Edits to a minibinder against Legionella type II secretion system protein L

A proline stands at the head of one of the target's helices, followed by leucines and a phenylalanine that form a hydrophobic patch edged with charged residues. The target is type II secretion system protein L from Legionella, and the binder is a 65-residue protein with three helices. All structures and outcomes here are computed rather than measured, so the predicted effects on binding may not hold.

Target sequence: MATCFVFVKSLTEDSFLSVSLDQNQQVVQPLVRRKAEDIIQFQANQRTYIIASGDNFAFHRLELPWLGEKKARTAIPYALEDKFAENVDELHFAFDRQHYQQGYYLIAACKKAYLQQLVQLVHDNGIHVDFLTIDWFALENKEICVAEDRLLIRDETFCGVLNSPLAELFLKKTTPEHRLYVFKESMPLPSPLMAQIIQEDNLYIWIAKRLLTHHPMNLAQGEFLADDQTRGKKRWIAAAAAMASLWLFTNLSLKIWDNFHLNQQIEEADKQIAVIYRQFFPQAQKVISPRFRIEQFLKTKGNDTDNPFWVLLNQLSRTIENSDISIEQIRYQSRILQVTIISKDFASVEAFENQLQKLNIKVKQTQASTRDKQVASTLELSL

Starting binder: NKEDFDELLKLAIKKLKKILKSDDFDDEEREEFEKALELLEDISKGEPSVSDMTELQFIYNLLKD

Folding the sequences together gives this model.
């Protein structure tokens, strides 16, 4: 599944710099300034990351025990009160468990008004937001990034963004352990204080690639969390509607059961195949391109042509197409594919096992149980 | 808070003016310090941003050296 990165540098923008990357960091939509209408076209098939500029944030490490989210949200503003000129009531403090290390919170703070306006700008443009973060999170410790006329810094002594005169003062205090990333479009630094790492990628592509792997913090938390709740409720409502529709179809089918036996068997097989495929590839949003994702997995796993997982999975998939068996769970470890299936009775399980054995697959039944007139059986498949 | 910010700002400006009165620095170093002083004086005239306290603390610690 691809990710669309939308960079918001100003709250007055009517167009946005955007780029889309796939899971392998390949560019699938080029880095171009786009109107919202064009970005919306991509969102149906992509996750959307909104990237705020670090200029509008302060970053602090706070030594405090992990208090759990509710208590931490109450305590952190008061613990950082002396670090800001503003009243803490005007500030949004973002943190998460993933960035809590060695007794320290990593806090990203901004004005509530700024974040409200950012969310409003994106909403007014019709852009859906899956993740809201900051370009600064592209950095690891001891890293410095020349971002146009600014310096993004993540260091034990300073975290944040510095502009021209302060940037030069900071660079004089760096050590050989610091990594300074420079881009073709950046202005040259006046003094070569340390080794510069010149990147071939554009600044924004570089940031996007690193945000895919660096586990950035989501700013949509605390009082700004409402979009996640709405998304969860919409998915739950859709599931409830699907269940109600299924209930109605079941009642209708029982009424016409005696007259139309033949048509029902074909449709059930197709649905089971789609469900099984999605359990294997939970990131996949379409069934129509399973070959492409399999080819990507083969490339990333190396050139091992003897991978028994793909052989077992292919044979399992073909066998299920022709049977009344549902798969509940699949696990693969140590060259054994462990499958939990649901069937009408034990005879159906034996028929399924026999079909697999005809394909020269070793089948061992490790567990079998009955629930609600169905049989749940766990099979170990190997070559 | 605002009081701590104003106090730190005054100290940083005072220290930077003291450095500029010395003859220990070449023309490029003096220009950098003069630009930093102008930045701090501009901050004192406006409303502070979210990051101004952090930047000010960075400058003040740097000037101790």
């Amino acid at each position: 599944m691809a990710t669309c990165f939308v960079f918001v540098k100003s709250l007055t923008e009517d167009s946005f710099l955007s780029v889309s990357l796939d899971q392998n960091q390949q560019v699938v939509q080029p880095l171009v300034r786009r109107k919202a209408e064009d970005i919306i076209q991509f969102q149906a098939n992509q996750r959307t990351y909104i990237i705020a500029s670090g200029d509008n944030f302060a970053f602090h490490r706070l030594e405090l025990p992990w208090l759990g989210e509710k208590k931490a949200r109450t305590a952190i503003p008061y613990a950082l009160e002396d670090k800001f000129a503003e009243n803490v009531d005007e500030l949004h403090f973002a943190f998460d468990r993933q960035h809590y290390q060695q007794g320290y919170y990593l806090i990203a703070a901004c004005k509530k008004a700024y974040l409200q306006q950012l969310v409003q700008l994106v909403h007014d443009n019709g852009i859906h937001v899956d993740f809201l973060t900051i370009d600064w999170f592209a950095l690891e410790n001891k890293e410095i990034c020349v971002a146009e006329d600014r310096l993004l810094i993540r260091d034990e002594t300073f975290c944040g963004v510095l502009n021209s005169p302060l940037a030069e003062l900071f660079l004089k205090k760096t050590t050989p352990e610091h990594r300074l990333y420079v881009f073709k479009e950046s202005m040259p630094l006046p003094s070569p204080l340390m080794a510069q790492i010149i990147q071939e990628d554009n600044l924004y592509i570089w940031i996007a690639k690193r945000l895919l792997t660096h586990h950035p913090m989501n700013l949509a938390q605390g009082e700004f969390l409402a979009d996640d709740q709405t998304r969860g409720k919409k998915r739950w409502i859709a599931a409830a509607a699907a269940m109600a529709s299924l209930w109605l179809f079941t009642n209708l089918s029982l009424k016409i059961w005696d007259n139309f036996h033949l048509n029902q068997q074909i449709e059930e097989a197709d649905k089971q195949i789609a469900v099984i495929y999605r359990q294997f590839f939970p990131q996949a949003q379409k069934v129509i391109s399973p070959r492409f994702r399999i080819e990507q997995f083969l490339k990333t796993k190396g050139n091992d042509t003897d991978n028994p997982f793909w052989v077992l999975l292919n044979q399992l998939s073909r066998t299920i197409e022709n049977s009344d068996i549902s798969i509940e769970q699949i696990r693969y470890q140590s060259r054994i594919l462990q499958v939990t299936i649901i069937s009408k009775d034990f005879a159906s399980v034996e028929a399924f096992e026999n079909q697999l054995q005809k394909l020269n697959i070793k089948v061992k039944q490790t567990q079998a149980s009955t629930r609600d007139k169905q049989v749940a059986s766990t099979l170990e498949l190997s070559l | 808070n605002k009081e701590d910010f104003d106090e730190l700002l005054k100290l940083a400006i005072k220290k930077l003016k003291k450095i500029l009165k010395s003859d220990d620095f070449d023309d490029e170093e003096r220009e950098e310090f003069e630009k930093a002083l102008e930045l701090l004086e501009d901050i004192s005239k406006g409303e502070p941003s979210v990051s101004d306290m952090t930047e000010l603390q960075f400058i003040y610690n740097l000037l101790k050296d």

In the starting model, binder helix 2 lies against target P165 and L166, while helix 3 covers F158, L162, L166, L169 and F170. Binder V50, in the loop between them, nestles among target F57, F84 and C110, and the binder's N-terminus makes backbone hydrogen bonds to E81, F84 and A85. Each mutant is built on the running best and compared with it. Edits always refer to binder residues.

The first mutant is K35->R/A36->V, in helix 2, where K35 rests on target P165 and A36 only grazes L169. It scores far above the starting design and becomes the running best. R35 stays on P165, V36 joins it there, and binder P48 gains a backbone hydrogen bond to target K111. The branched valine probably fills space beside the proline ring that alanine leaves empty, although the two edits cannot be credited separately.

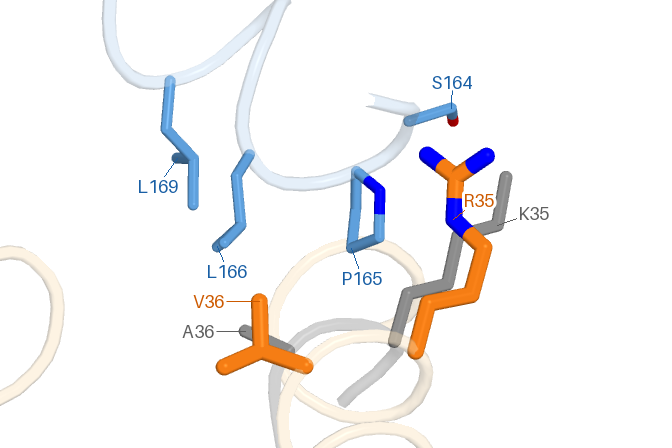
K35->R and A36->V beside target S164, P165, L166 and L169, with old side chains gray, new ones orange and target residues blue. Throughout, dashed lines are the polar contacts of just the one model drawn; the text counts only contacts that most of the models share.

V36->A/S49->Y removes the valine that touches target P165 and enlarges a loop serine that just brushes target E86 and K111. The result scores far below the running best, and the binder can no longer be placed reliably on the target. Losing the valine may loosen helix 2, or tyrosine may crowd the loop beside V50. Since the starting design docks with alanine at 36, the tyrosine is a reasonable suspect.

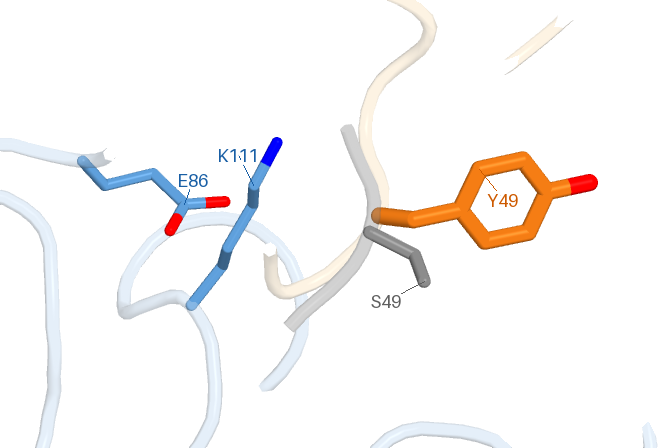
S49->Y near target E86 and K111.

F5->H/F58->I alters two phenylalanines: F5, in helix 1, lies on target A85, and F58, in helix 3, meets target F170. This mutant scores far below the running best, with no dependable binding position. Histidine is more polar than phenylalanine and isoleucine is shorter and branched, so either could spoil a hydrophobic contact.

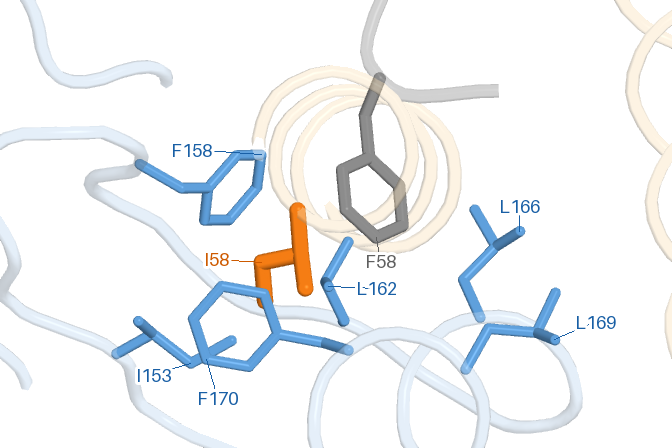
F58->I laid onto the earlier pose, with target I153, F158, L162, L166, L169 and F170.

In F58->Y/L62->V, both edits fall in helix 3, where F58 contacts target F170 and L62 leans on L169 and K173. The pair scores far below the running best and leaves the docking uncertain. A tyrosine hydroxyl may be hard to bury in this nonpolar patch, while valine has less reach than leucine and is less comfortable in a helix.

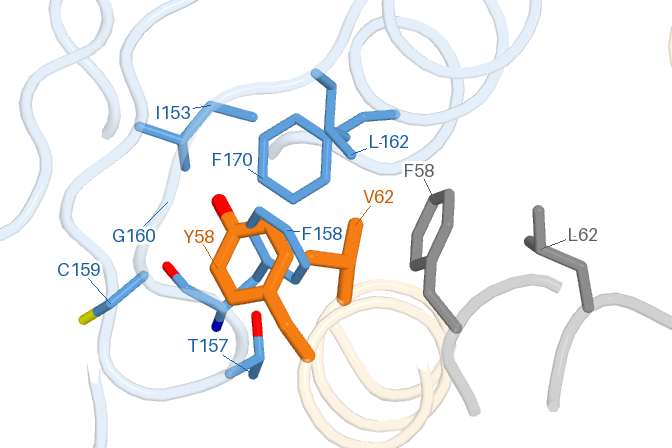
F58->Y and L62->V laid onto the earlier pose, with target residues including F158, L162 and F170.

K2->M/I59->F changes K2, whose backbone bonds to that of target A85, and I59, which sits against target L166. It scores far below the running best, and the model settles on no trustworthy arrangement. Methionine can offer the same backbone bond as lysine, so the likelier cause is a phenyl ring too large for the space next to L166.

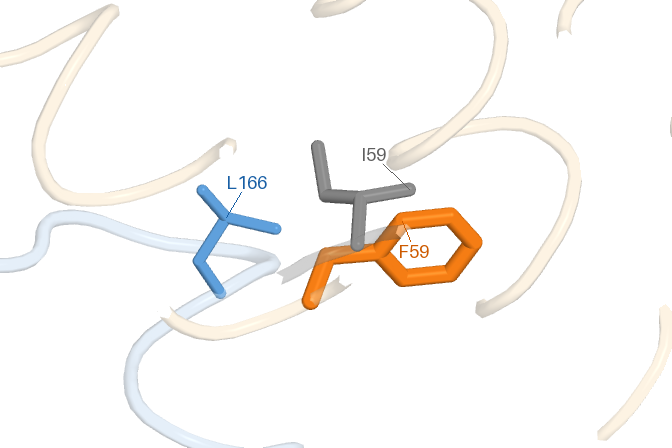
I59->F laid onto the earlier pose, next to target L166.

N1->G/E32->L replaces N1, which makes backbone hydrogen bonds to target E81 and F84, and E32, a helix 2 residue salt-bridged to target K172. The mutant scores level with the running best and is set aside. G1 keeps those bonds, which need no side chain. L32 spreads over target P165, E168, L169 and K172, binder R35 pairs with E168, and binder L39 and E55 reach P165 and F158, respectively. These gains may be offset by the loss of the E32 salt bridge, the P48 bond to K111 and a salt bridge from binder D65 to target K173.

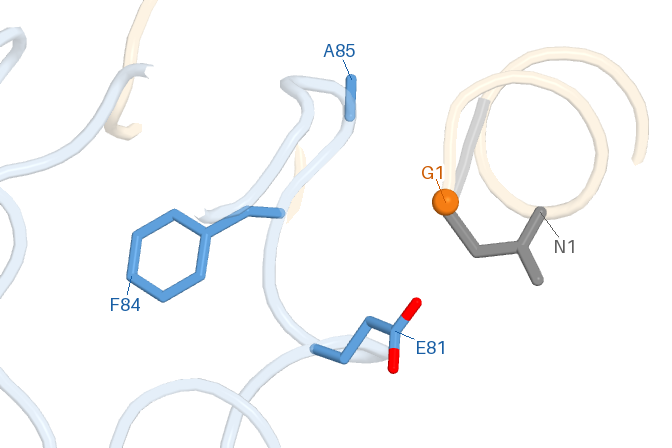
N1->G beside target E81, F84 and A85.

P48->G/L62->F involves a loop proline that touches target A85 and bonds through its backbone to K111, and the leucine lying on target L169 and K173. It scores about even with the running best, which stays in place. G48 keeps the hydrogen bond but leaves A85. F62 has the same partners as leucine, and binder E32 and F58 now also touch L169. Position 62 appears to have room for a larger hydrophobic group, without evident benefit.

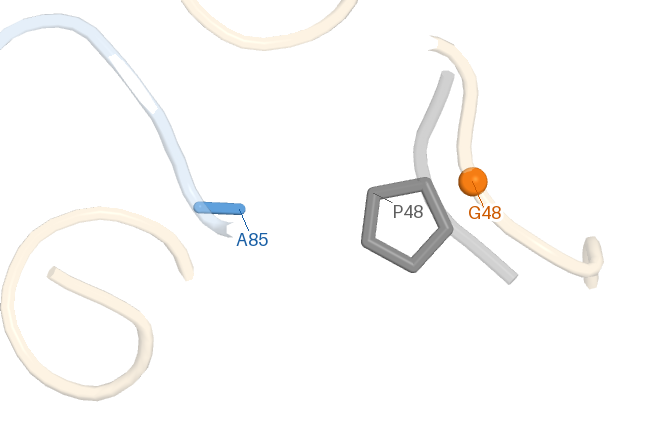
P48->G beside target A85.

F5->M/F58->I puts nonpolar chains in place of the rings that contact target A85 and F170, respectively. This combination scores far below the running best, and its placement on the target is unreliable. Keeping position 5 hydrophobic is therefore not enough when isoleucine occupies 58. Shape seems to matter at one position or both.

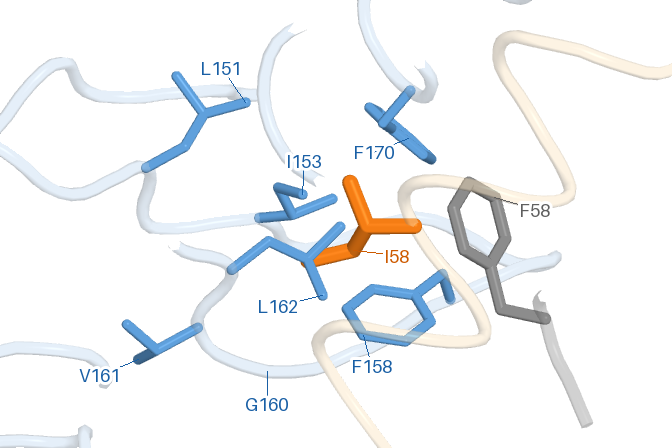
F58->I laid onto the earlier pose, with target residues including I153, F158, L162 and F170.

F58->L/L62->F swaps the residue that meets target F170 with the one on L169 and K173. The swap scores below the running best, though it still docks. L58 touches target L162 instead of F170, F62 adds F170 to its earlier partners, and the salt bridge from binder D65 to K173 is lost. Because F62 was tolerated alongside G48, the cost probably comes from position 58, with a ring one turn along the helix being an incomplete substitute.

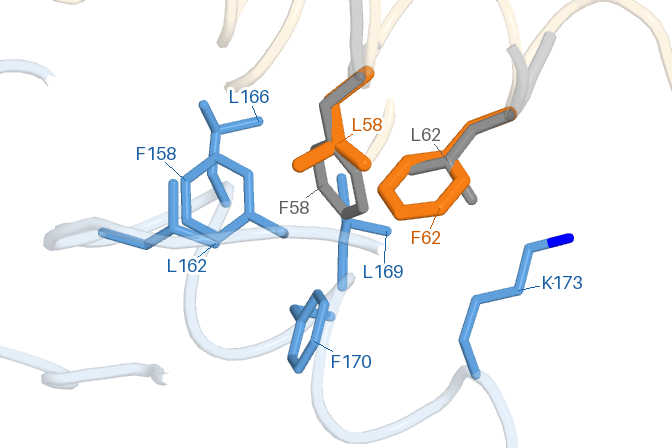
F58->L and L62->F with target F158, L162, L166, L169, F170 and K173.

F5->M/F58->W again puts methionine in place of the ring on target A85, while enlarging the ring that meets F170. It scores far below the running best and yields no credible complex. Tryptophan may be too bulky here. Together with the other substitutions at 58, this suggests a site fitted closely to phenylalanine, although each came with a second edit and F5 is never changed independently of F58.

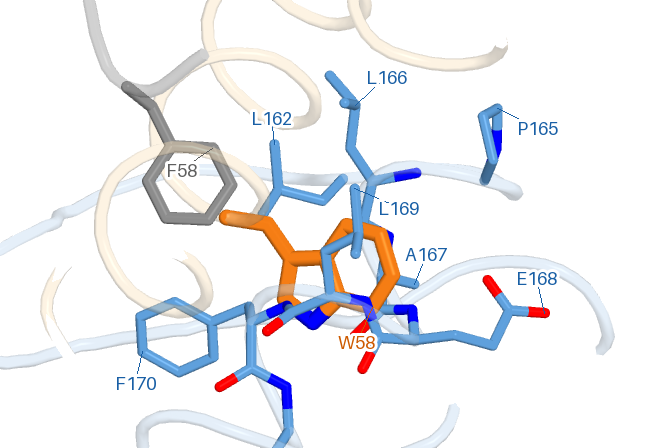
F58->W laid onto the earlier pose, with target L162 and the stretch from P165 to L171.

N1->S/E32->L revisits the terminal residue bonded to the backbone of target E81 and F84, and the glutamate paired with target K172. Scoring neither above nor below the running best, it is not carried forward. S1 keeps the bond to F84 but not to E81. L32 again covers P165, E168, L169 and K172, binder R35 pairs with E168, and binder D65 loses K173. The trade of salt bridges for nonpolar contact again looks roughly even.

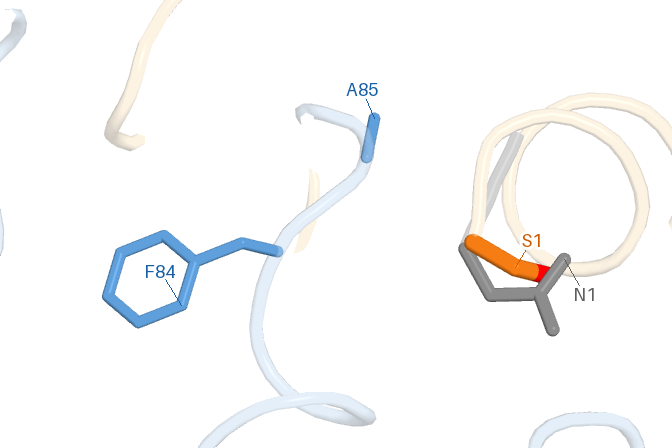
N1->S beside target F84 and A85, with the old binder laid onto the new pose.

K18->Q/K64->T replaces lysines in helices 1 and 3, neither of which has a lasting contact with the target. The mutant scores above the running best and takes its place. Q18 and T64 make no consistent contact either, so the interface does not explain the gain. Reduced positive charge or an effect on the binder's own fold could contribute.

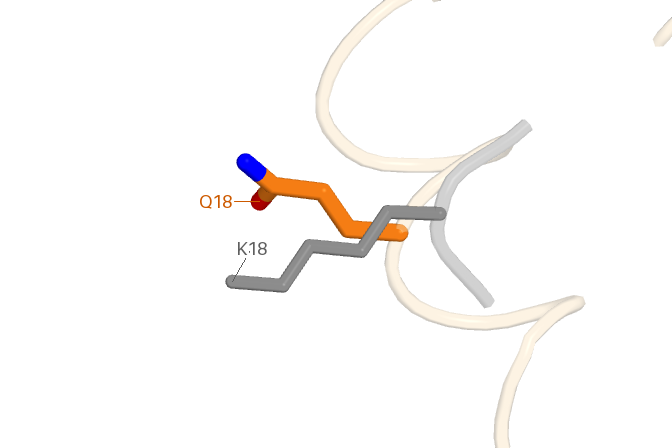
K18->Q, with no target residue near enough to be drawn.

E32->L/I59->V changes the glutamate, which now touches target L169 as well as pairing with K172, and trims the isoleucine on target L166. It scores above the running best, and both edits are kept. The binder shifts on the target: L32 covers P165, E168, L169 and K172, while V59 remains on L166. Binder R35 forms a salt bridge with E168, V36 reaches L166, and L39 reaches P165. Since L32 brought no net gain in earlier mutants, the smaller valine may let the helices seat more closely, in keeping with the poor showing of the mutant with phenylalanine at 59. The K18->Q/K64->T background may also matter.

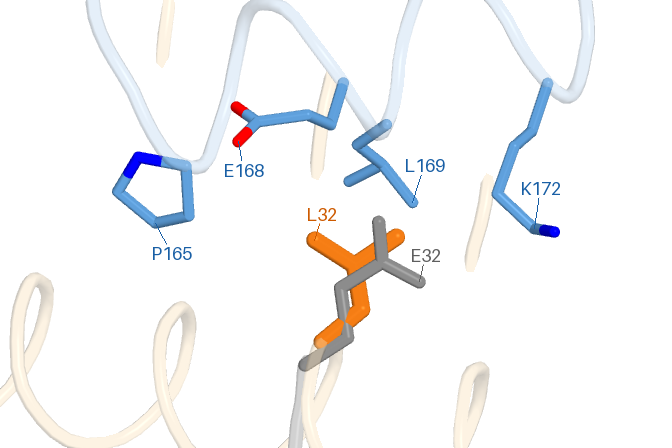
E32->L with target P165, E168, L169 and K172.

The best design overall is thus K18->Q/E32->L/K35->R/A36->V/I59->V/K64->T. It scores far above the start, and its interface is predicted with confidence.

Final binder: NKEDFDELLKLAIKKLKQILKSDDFDDEERELFERVLELLEDISKGEPSVSDMTELQFVYNLLTD

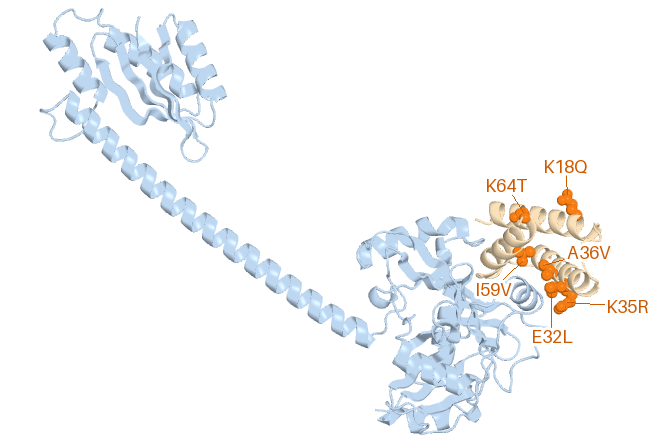
The final complex, with the target pale blue, the binder pale orange and side chains that differ from the start as orange spheres.

The predictions favor a binder that encloses target P165, L166 and L169 with aliphatic side chains: leucine at binder positions 32, 39 and 62, and valine at 36 and 59. They favor phenylalanine at 58, against target F158 and F170, and arginine at 35, where it can lie on P165, hydrogen-bond to S164 and pair with E168. Binder V50, M53 and T54, never varied, complete the modelled interface around target F57, F84 and H60. The N-terminus contributes through its backbone and accepts small residues at position 1. With the caution that all edits came in pairs, the predictions argue against replacing F58 or F5, placing bulky rings at 49 or 59, and shortening the side chains at 36 or 62.